An antibody Fv against homeobox protein HD-3

We begin with an antibody Fv whose heavy-chain and light-chain loops sit across a mostly helical face of homeobox protein HD-3, from Encephalitozoon cuniculi. Every structure and every effect on binding here is computed, not measured.

The target sequence: MSRKESKAPRTRMTAGQTRVLMSFFKDNPFPSTTAREKLSKVLGVGPRTVQIWFQNQRQKARGQAKVSDREEGPRACTGSECLGKLCILACAAISRMEEEAAWNLGH

The starting design: VH: QVQLVQSGAEVKKPGASVKVSCKGSGYDFTKYFIHWVRQAPGQRLEWIGEILPLFSHTRYNQKFKGRVTLTVDISASTAYMELSSLRSEDTAVYYCARAGIEVWAFDIWGQGTLVTVSS VL: DVVMTQSPLSLPVTPGEPASISCRSSQSLDDSYGLRVLNWYLQKPGQSPQLLIYGISNRASGVPDRFSGSGSGTDFTLKISRVEAEDVGVYYCMQESVDSATFGQGTKVEIK

Computed backbone of the complex, before any changes:
Amino acid sequence: MSRKESKAPRTRMTAGQTRVLMSFFKDNPFPSTTAREKLSKVLGVGPRTVQIWFQNQRQKARGQAKVSDREEGPRACTGSECLGKLCILACAAISRMEEEAAWNLGH
Amino acid sequence: QVQLVQSGAEVKKPGASVKVSCKGSGYDFTKYFIHWVRQAPGQRLEWIGEILPLFSHTRYNQKFKGRVTLTVDISASTAYMELSSLRSEDTAVYYCARAGIEVWAFDIWGQGTLVTVSS
Amino acid sequence: DVVMTQSPLSLPVTPGEPASISCRSSQSLDDSYGLRVLNWYLQKPGQSPQLLIYGISNRASGVPDRFSGSGSGTDFTLKISRVEAEDVGVYYCMQESVDSATFGQGTKVEIK
Repeated sequence: MSRKESKAPRTRMTAGQTRVLMSFFKDNPFPSTTAREKLSKVLGVGPRTVQIWFQNQRQKARGQAKVSDREEGPRACTGSECLGKLCILACAAISRMEEEAAWNLGH
Repeated sequence: QVQLVQSGAEVKKPGASVKVSCKGSGYDFTKYFIHWVRQAPGQRLEWIGEILPLFSHTRYNQKFKGRVTLTVDISASTAYMELSSLRSEDTAVYYCARAGIEVWAFDIWGQGTLVTVSS
Repeated sequence: DVVMTQSPLSLPVTPGEPASISCRSSQSLDDSYGLRVLNWYLQKPGQSPQLLIYGISNRASGVPDRFSGSGSGTDFTLKISRVEAEDVGVYYCMQESVDSATFGQGTKVEIK
């Protein structure tokens, strides 16, 4: 009876979907857009859901769940003149590049 | 009507390579993993590796690293296992099997391919 | 590597009697994300293996209800409530995770 109120629940990955994603994560923690789209097709979930899953899994693998809340890419885009969708996308790309570089240094 | 059909028996000399095929029919070949498993005479089943056809994404048992290559031909719905630098210890029946995403188990197996390595 | 150990390795049975096969893993298969699976396969004489039980306790399609699986942690059991002649063969437990896939040694079930 864990669902007592009628709120829109988050869709959770099944154990099977997670197993596929973990297999790919082991070999490639930073999948390309093409790889995410193929995973999306195989798993029957949206590419953004795949992207978020990989993002969250990288944070878990670092053992820094608390610290990672502060360095999460696009939400940290605070440049003085950051306006519009293009700026947001640029900030996200920079944050991902920074995260990938840090990952490579630690491995 | 779902089935996996493997290529026929092979006899090889030590040092050669072998390539076993596994053709799937009756299902969407791109939605299932293909695993390879072998069984030497009197021995347990031994996992070799897996491939997800849509990506050609592979995972291998470290025991076989460097000697095994898994590939697919999606247009032919066929998976291949190539094992190189054969030794007498590689004499075994080689099976392919498929595994689903939600039912993660080898639910359909090929008939097996005997590979004999002898001088 | 996760080592899977079956016992007994040989199991002579009388038709109509129950049978039980044990499988132990060297590491716990308990996992909050469900990423480790424990399955059972039967290889009848002269045949390819066939799936019996998946996910510890779920019977595969077409498998009679006299077969059941149970267990958790490191200890797993396959039971046959009333053995029939068609049940002879080698039974394998198998675990799979993202890191490994390993089979037990097999348990050869024979009519005595």

Numbering runs sequentially along each chain, without an antibody scheme. Heavy-chain L52, L54, F55 and H57, in CDR-H2, cover a largely hydrophobic patch around target F24, L39 and V42. In CDR-H3, heavy-chain I101 and W104 rest against target V20. The light-chain loops meet the stretch from target T18 to K26.

Our first candidate, heavy-chain F55→E/heavy-chain R59→Y/light-chain V37→W, is predicted to destabilize the complex. Originally the phenylalanine lies against target F24, K38, L39 and V42, the arginine grazes S23, and the valine meets R19. The new pose is too uncertain to interpret. A charge on the hydrophobic patch could be costly, but so could either added ring. The starting design remains the parent sequence, the best so far, on which each candidate is built.

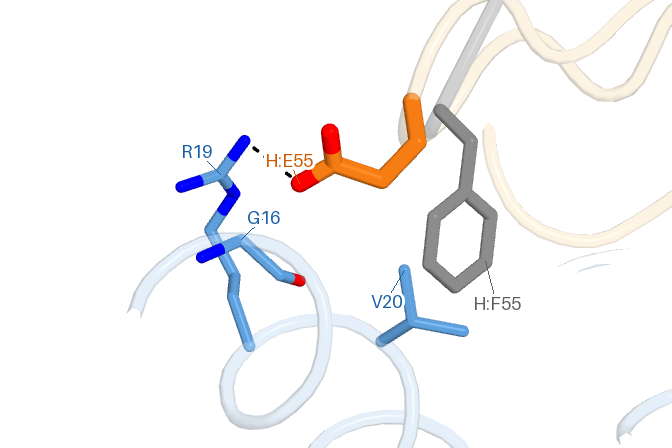
Heavy-chain F55→E, with the old binder laid onto the new pose, shows the old side chain in gray, the new in orange, and target G16, R19 and V20 in blue. These views use one predicted model apiece and draw its polar contacts as dashes; only those that persist from model to model count as bonds in the text.

Light-chain L35→Y, in CDR-L1, leaves predicted affinity about the same. Leucine touches target T18, R19 and M22, whereas tyrosine keeps only R19. New contacts elsewhere, including heavy-chain K31 against target K41, may compensate. The leucine stays.

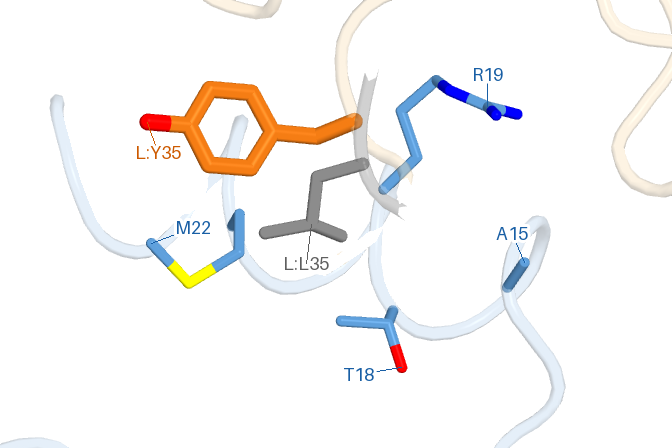
Light-chain L35→Y is shown with target A15, T18, R19 and M22.

In CDR-H3, heavy-chain E102→H gives a predicted loss. Glutamate lies against target T14 and hydrogen-bonds to it, while histidine rests on Q17 instead. A carboxylate is a good partner for a threonine hydroxyl, so the lost bond may contribute, as may an awkward fit of the ring. Glutamate is retained.

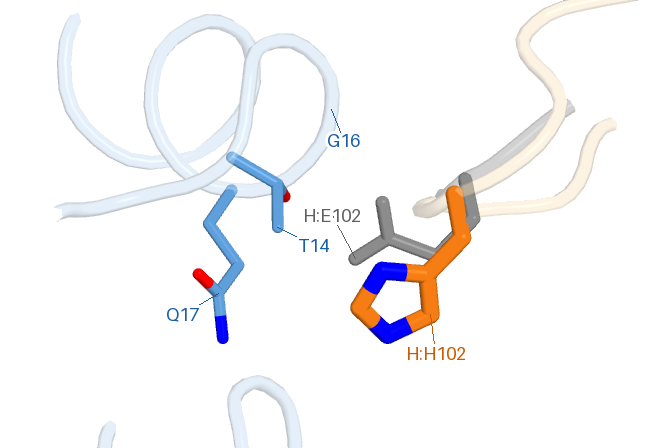
Heavy-chain E102→H appears beside target T14, G16 and Q17.

With heavy-chain I101→S/light-chain G34→W/light-chain V98→D, predicted affinity is far lower. In the parent sequence, the isoleucine touches target G16, V20, V42 and L43, the glycine backbone bonds to R19, and the valine covers M22 and S23. No reliable pose emerges for the candidate, which is dropped. Lost hydrophobic contact and crowding at the glycine are both plausible, and we cannot separate them.

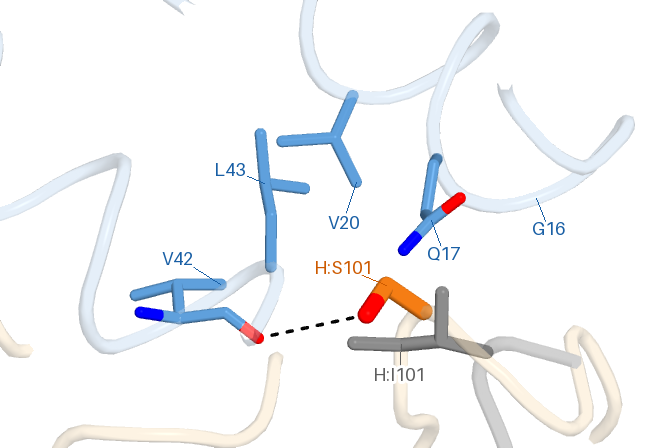
Heavy-chain I101→S is drawn among target G16, Q17, V20, V42 and L43.

Heavy-chain F55→N/light-chain R36→P makes little difference to predicted binding. The pose moves, and asparagine keeps target F24 and hydrogen-bonds to S23, giving up K38, L39 and V42. Proline loses the arginine's faint touch on target R19. A polar residue at heavy-chain 55 thus seems tolerable when it finds a partner. Neither substitution is kept.

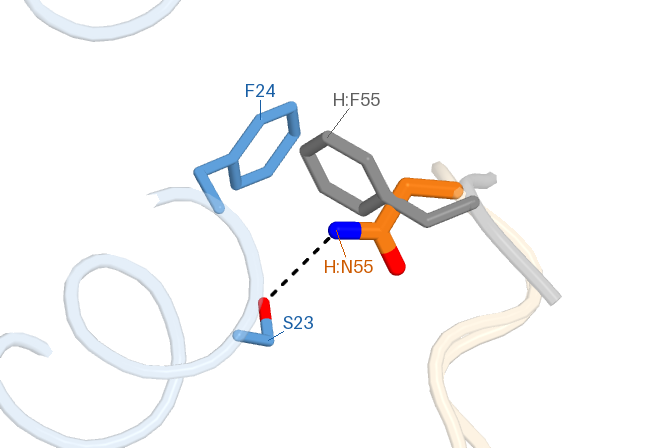
Heavy-chain F55→N is shown with target S23 and F24, the old binder overlaid on the new pose.

For heavy-chain I101→T/heavy-chain E102→N/light-chain R36→Y, the prediction is essentially unchanged. Threonine holds on to target V20 and L43 and adds backbone hydrogen bonds with T14 and Q17. Asparagine only brushes those last residues, and tyrosine finds no lasting contact. The glutamate's bond to target T14 is apparently replaceable, perhaps because its neighbour takes over. The parent sequence stands.

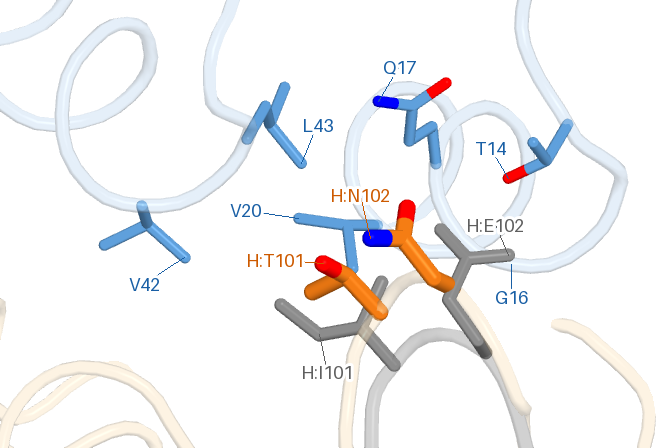
Heavy-chain I101→T/E102→N appears with target T14, G16, Q17, V20, V42 and L43.

Light-chain D99→F, in CDR-L3, brings neither a predicted gain nor a loss. A salt bridge with target K26 gives way to a ring lying against K26, L83 and I88. Nonpolar contact may repay the lost charge pairing, but the substitution is not adopted.

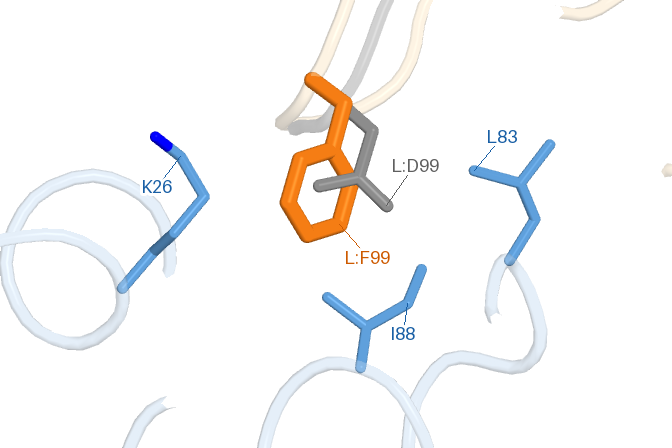
Light-chain D99→F is drawn with target K26, L83 and I88, the old binder superimposed on the new pose.

Heavy-chain F55→Q/light-chain D99→E is predicted to diminish binding. These substitutions alter both the ring on the target F24 patch and the salt bridge to target K26, and the candidate cannot be placed with confidence. Glutamine may cover the patch poorly, or the longer acid may fit less well. Polarity alone is an incomplete explanation, since asparagine is tolerated. Both are discarded.

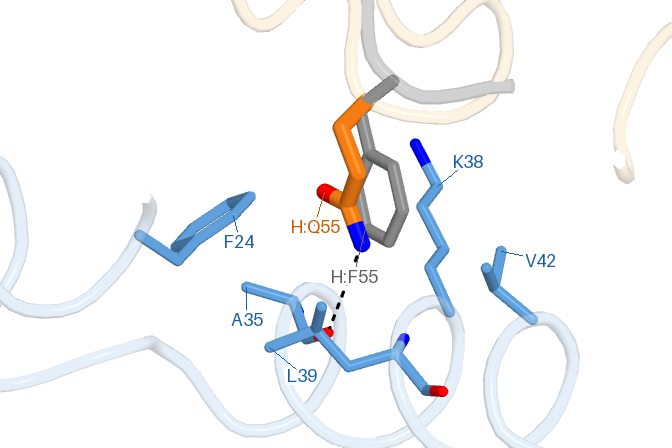
Heavy-chain F55→Q is shown among target F24, A35, K38, L39 and V42.

Heavy-chain F55→V/light-chain E96→R produces a large predicted gain. Valine retains target F24, K38 and L39 while releasing V42, and nearby heavy-chain H57 gains hydrogen bonds to the side chain and backbone of target S23. A smaller hydrophobic residue may let CDR-H2 settle better. Light-chain 96, in CDR-L3, has no persistent target contact before or after, though its charge reversal could act indirectly. Neither earns the credit alone, and both enter the parent sequence.

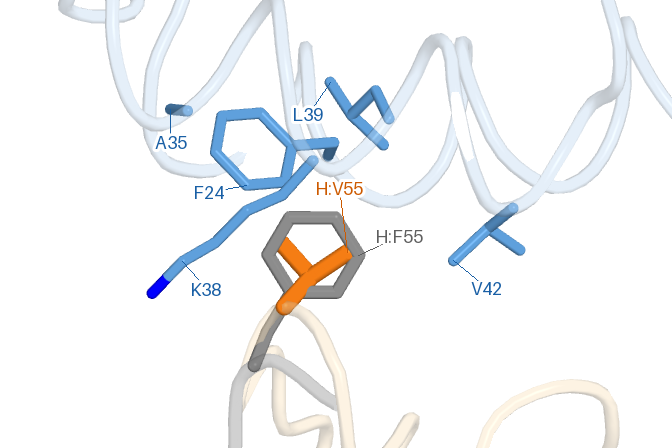
Heavy-chain F55→V is shown among target F24, A35, K38, L39 and V42.

On this background, light-chain L35→N/D99→Q leaves predicted affinity level. Leucine's contact with target T18 and R19 dwindles to a graze of R19, and glutamine scarcely reaches K26, where aspartate forms a salt bridge. Heavy-chain K31 and H57 pick up target V42 and D27 respectively, possibly offsetting this. The pair is set aside.

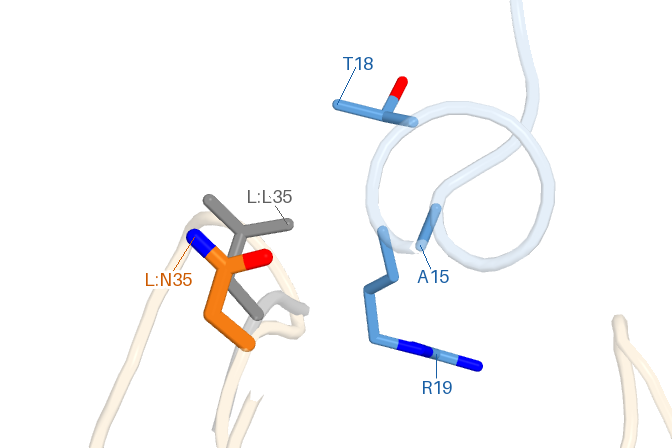
Light-chain L35→N appears beside target A15, T18 and R19.

Heavy-chain V103→N has no appreciable effect on predicted binding. This CDR-H3 valine makes no consistent contact, and asparagine only skims target R19, as we might expect at the rim of an interface. The parent sequence is unchanged.

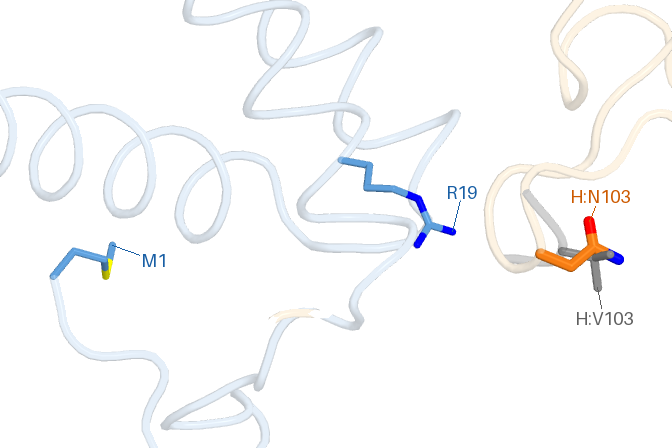
Heavy-chain V103→N is drawn with target M1 and R19.

With heavy-chain L54→Y/light-chain D30→V, the modelled complex is about as stable as before. Tyrosine covers the same target residues as leucine, K38, K41 and V42, so the larger ring seems to add little. The CDR-L1 position stays out of regular contact. Neither change carries forward.

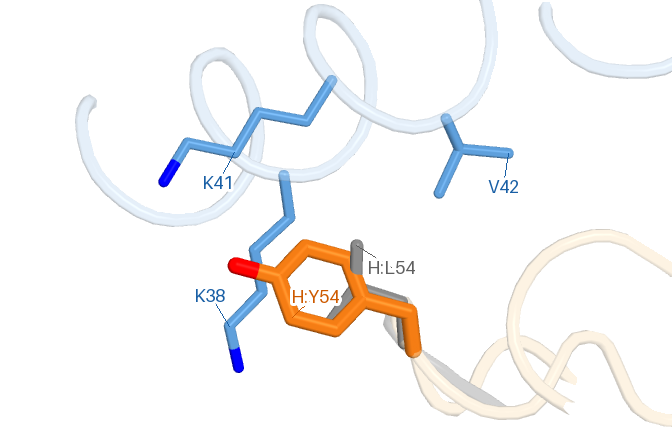
Heavy-chain L54→Y is shown against target K38, K41 and V42.

Heavy-chain F33→Y/heavy-chain V103→N/light-chain R36→T is predicted to stabilize the complex. In CDR-H1, tyrosine sits on target V20 just as phenylalanine does. The asparagine grazes target R19, and light-chain 36 has no settled contact in either form. Meanwhile, heavy-chain H57 switches its hydrogen bonding from target S23 to D27. The direct contacts do not explain the result, and the asparagine alone is neutral. All three substitutions join the parent sequence.

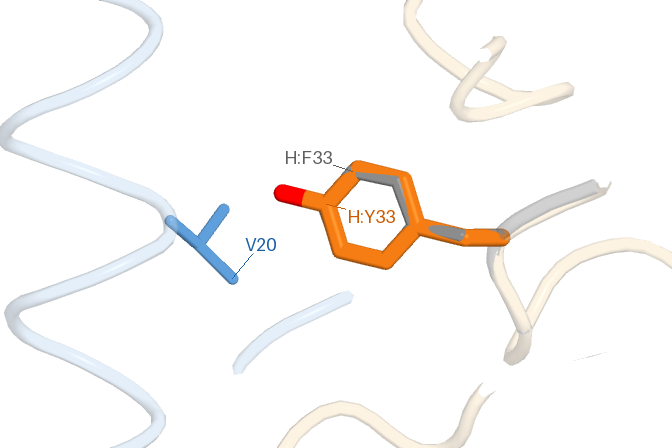
Heavy-chain F33→Y appears with target V20.

The reversal, heavy-chain Y33→F, barely moves predicted affinity. Either ring rests on target V20, although heavy-chain H57 now returns from target D27 to S23. The hydroxyl therefore seems dispensable, which points to light-chain T36 or a combined effect as the source of the preceding predicted gain. Tyrosine stays.

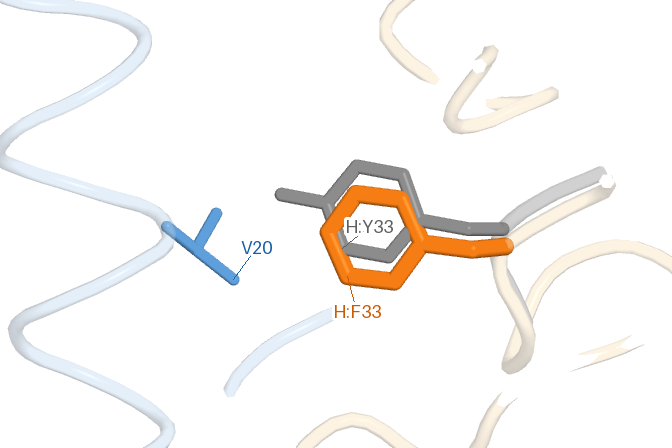
Heavy-chain Y33→F appears with target V20.

Heavy-chain V55→I/light-chain V37→I is predicted to be neutral. The heavy-chain isoleucine meets target F24, K38 and L39 as valine does, and the light-chain one still only brushes R19. Both sites appear to have room for an extra carbon without profiting from it, and the valines remain.

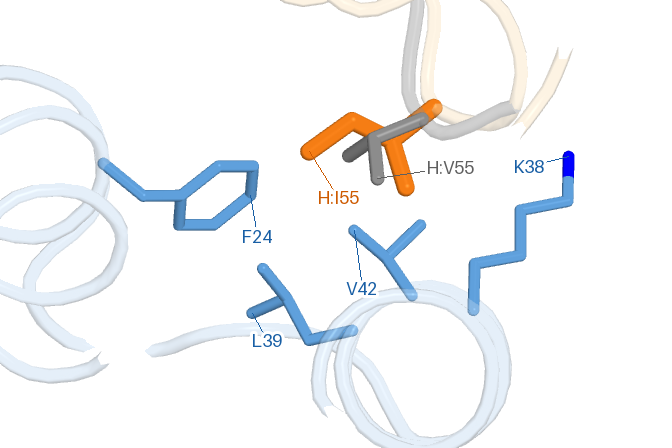
Heavy-chain V55→I is drawn among target F24, K38, L39 and V42.

Heavy-chain P53→T is predicted to boost binding slightly. Neither residue holds a contact with the target, and heavy-chain I101 actually loses touch with target G16 and V42, so the contacts offer no explanation. Replacing proline may relax the CDR-H2 backbone between its contacting leucines. Threonine is carried forward.

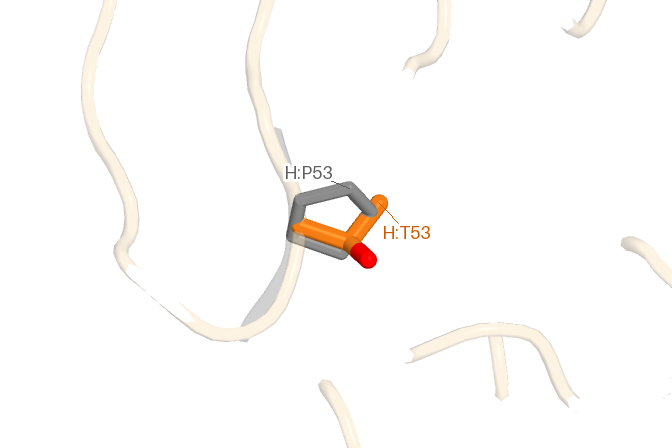
Heavy-chain P53→T is shown with no target residue near enough to draw.

For heavy-chain Y33→F/light-chain V98→I, predicted affinity holds about steady. The ring again stays on target V20, while isoleucine in CDR-L3 keeps S23 but loses M22. Heavy-chain W104 gains contacts with target G16 and V20 as backbone hydrogen bonds to target R19 disappear, perhaps an even trade. The parent sequence is retained.

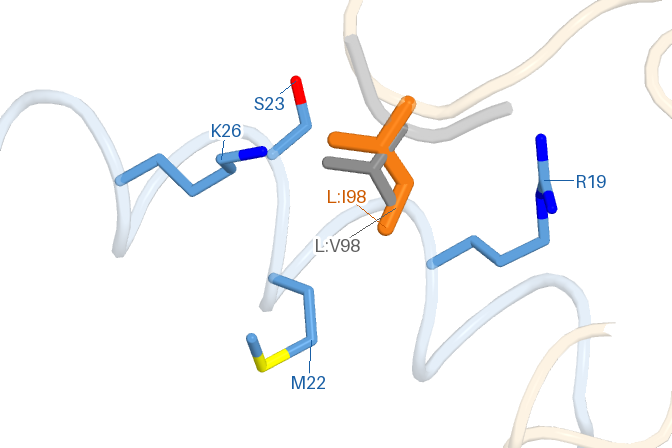
Light-chain V98→I appears with target R19, M22, S23 and K26.

The best design overall carries heavy-chain F33→Y/P53→T/F55→V/V103→N and light-chain R36→T/E96→R. Its predicted affinity is far higher than that of the start, and its interface is modelled with confidence.

Its sequence: VH: QVQLVQSGAEVKKPGASVKVSCKGSGYDFTKYYIHWVRQAPGQRLEWIGEILTLVSHTRYNQKFKGRVTLTVDISASTAYMELSSLRSEDTAVYYCARAGIENWAFDIWGQGTLVTVSS VL: DVVMTQSPLSLPVTPGEPASISCRSSQSLDDSYGLTVLNWYLQKPGQSPQLLIYGISNRASGVPDRFSGSGSGTDFTLKISRVEAEDVGVYYCMQRSVDSATFGQGTKVEIK

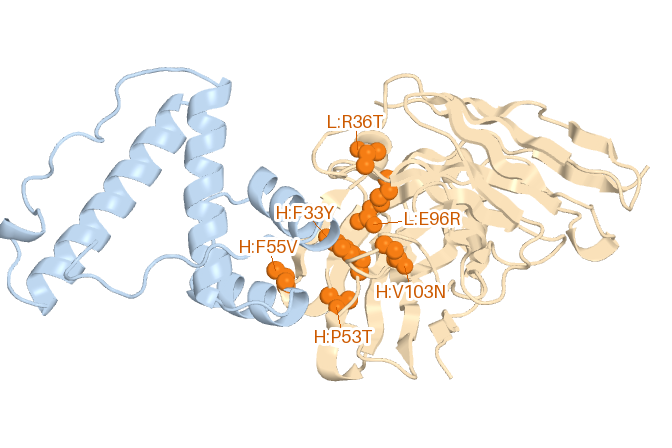
The whole final complex shows the target in pale blue and the binder in pale orange, with side chains that differ from the start as orange spheres.

So what does this target want? The predictions favor hydrophobic cover for its helical face: heavy-chain L52, L54 and a compact valine or isoleucine at 55 over target F24, K38, L39 and V42, an aromatic ring at heavy-chain 33 on target V20, and heavy-chain I101 against target V20 and L43. Heavy-chain W104 and light-chain L35 flank target R19, the backbone of light-chain G34 bonds to it, and light-chain V98 covers target M22 and S23.

Around that core, the favored design places polar partners: heavy-chain E102 at target T14, heavy-chain H57 and R59 at target D27, and light-chain D99 at target K26, although that salt bridge appears replaceable. Heavy-chain T53 and light-chain T36 and R96 are worth keeping despite lying outside the contacts, with only the first tested alone.

The predictions argue against histidine at heavy-chain 102. More tentatively, because these changes come in groups, they disfavor glutamate or glutamine at heavy-chain 55, tryptophan at light-chain 34 or 37, and giving up the hydrophobic side chains at heavy-chain 101 and light-chain 98 together.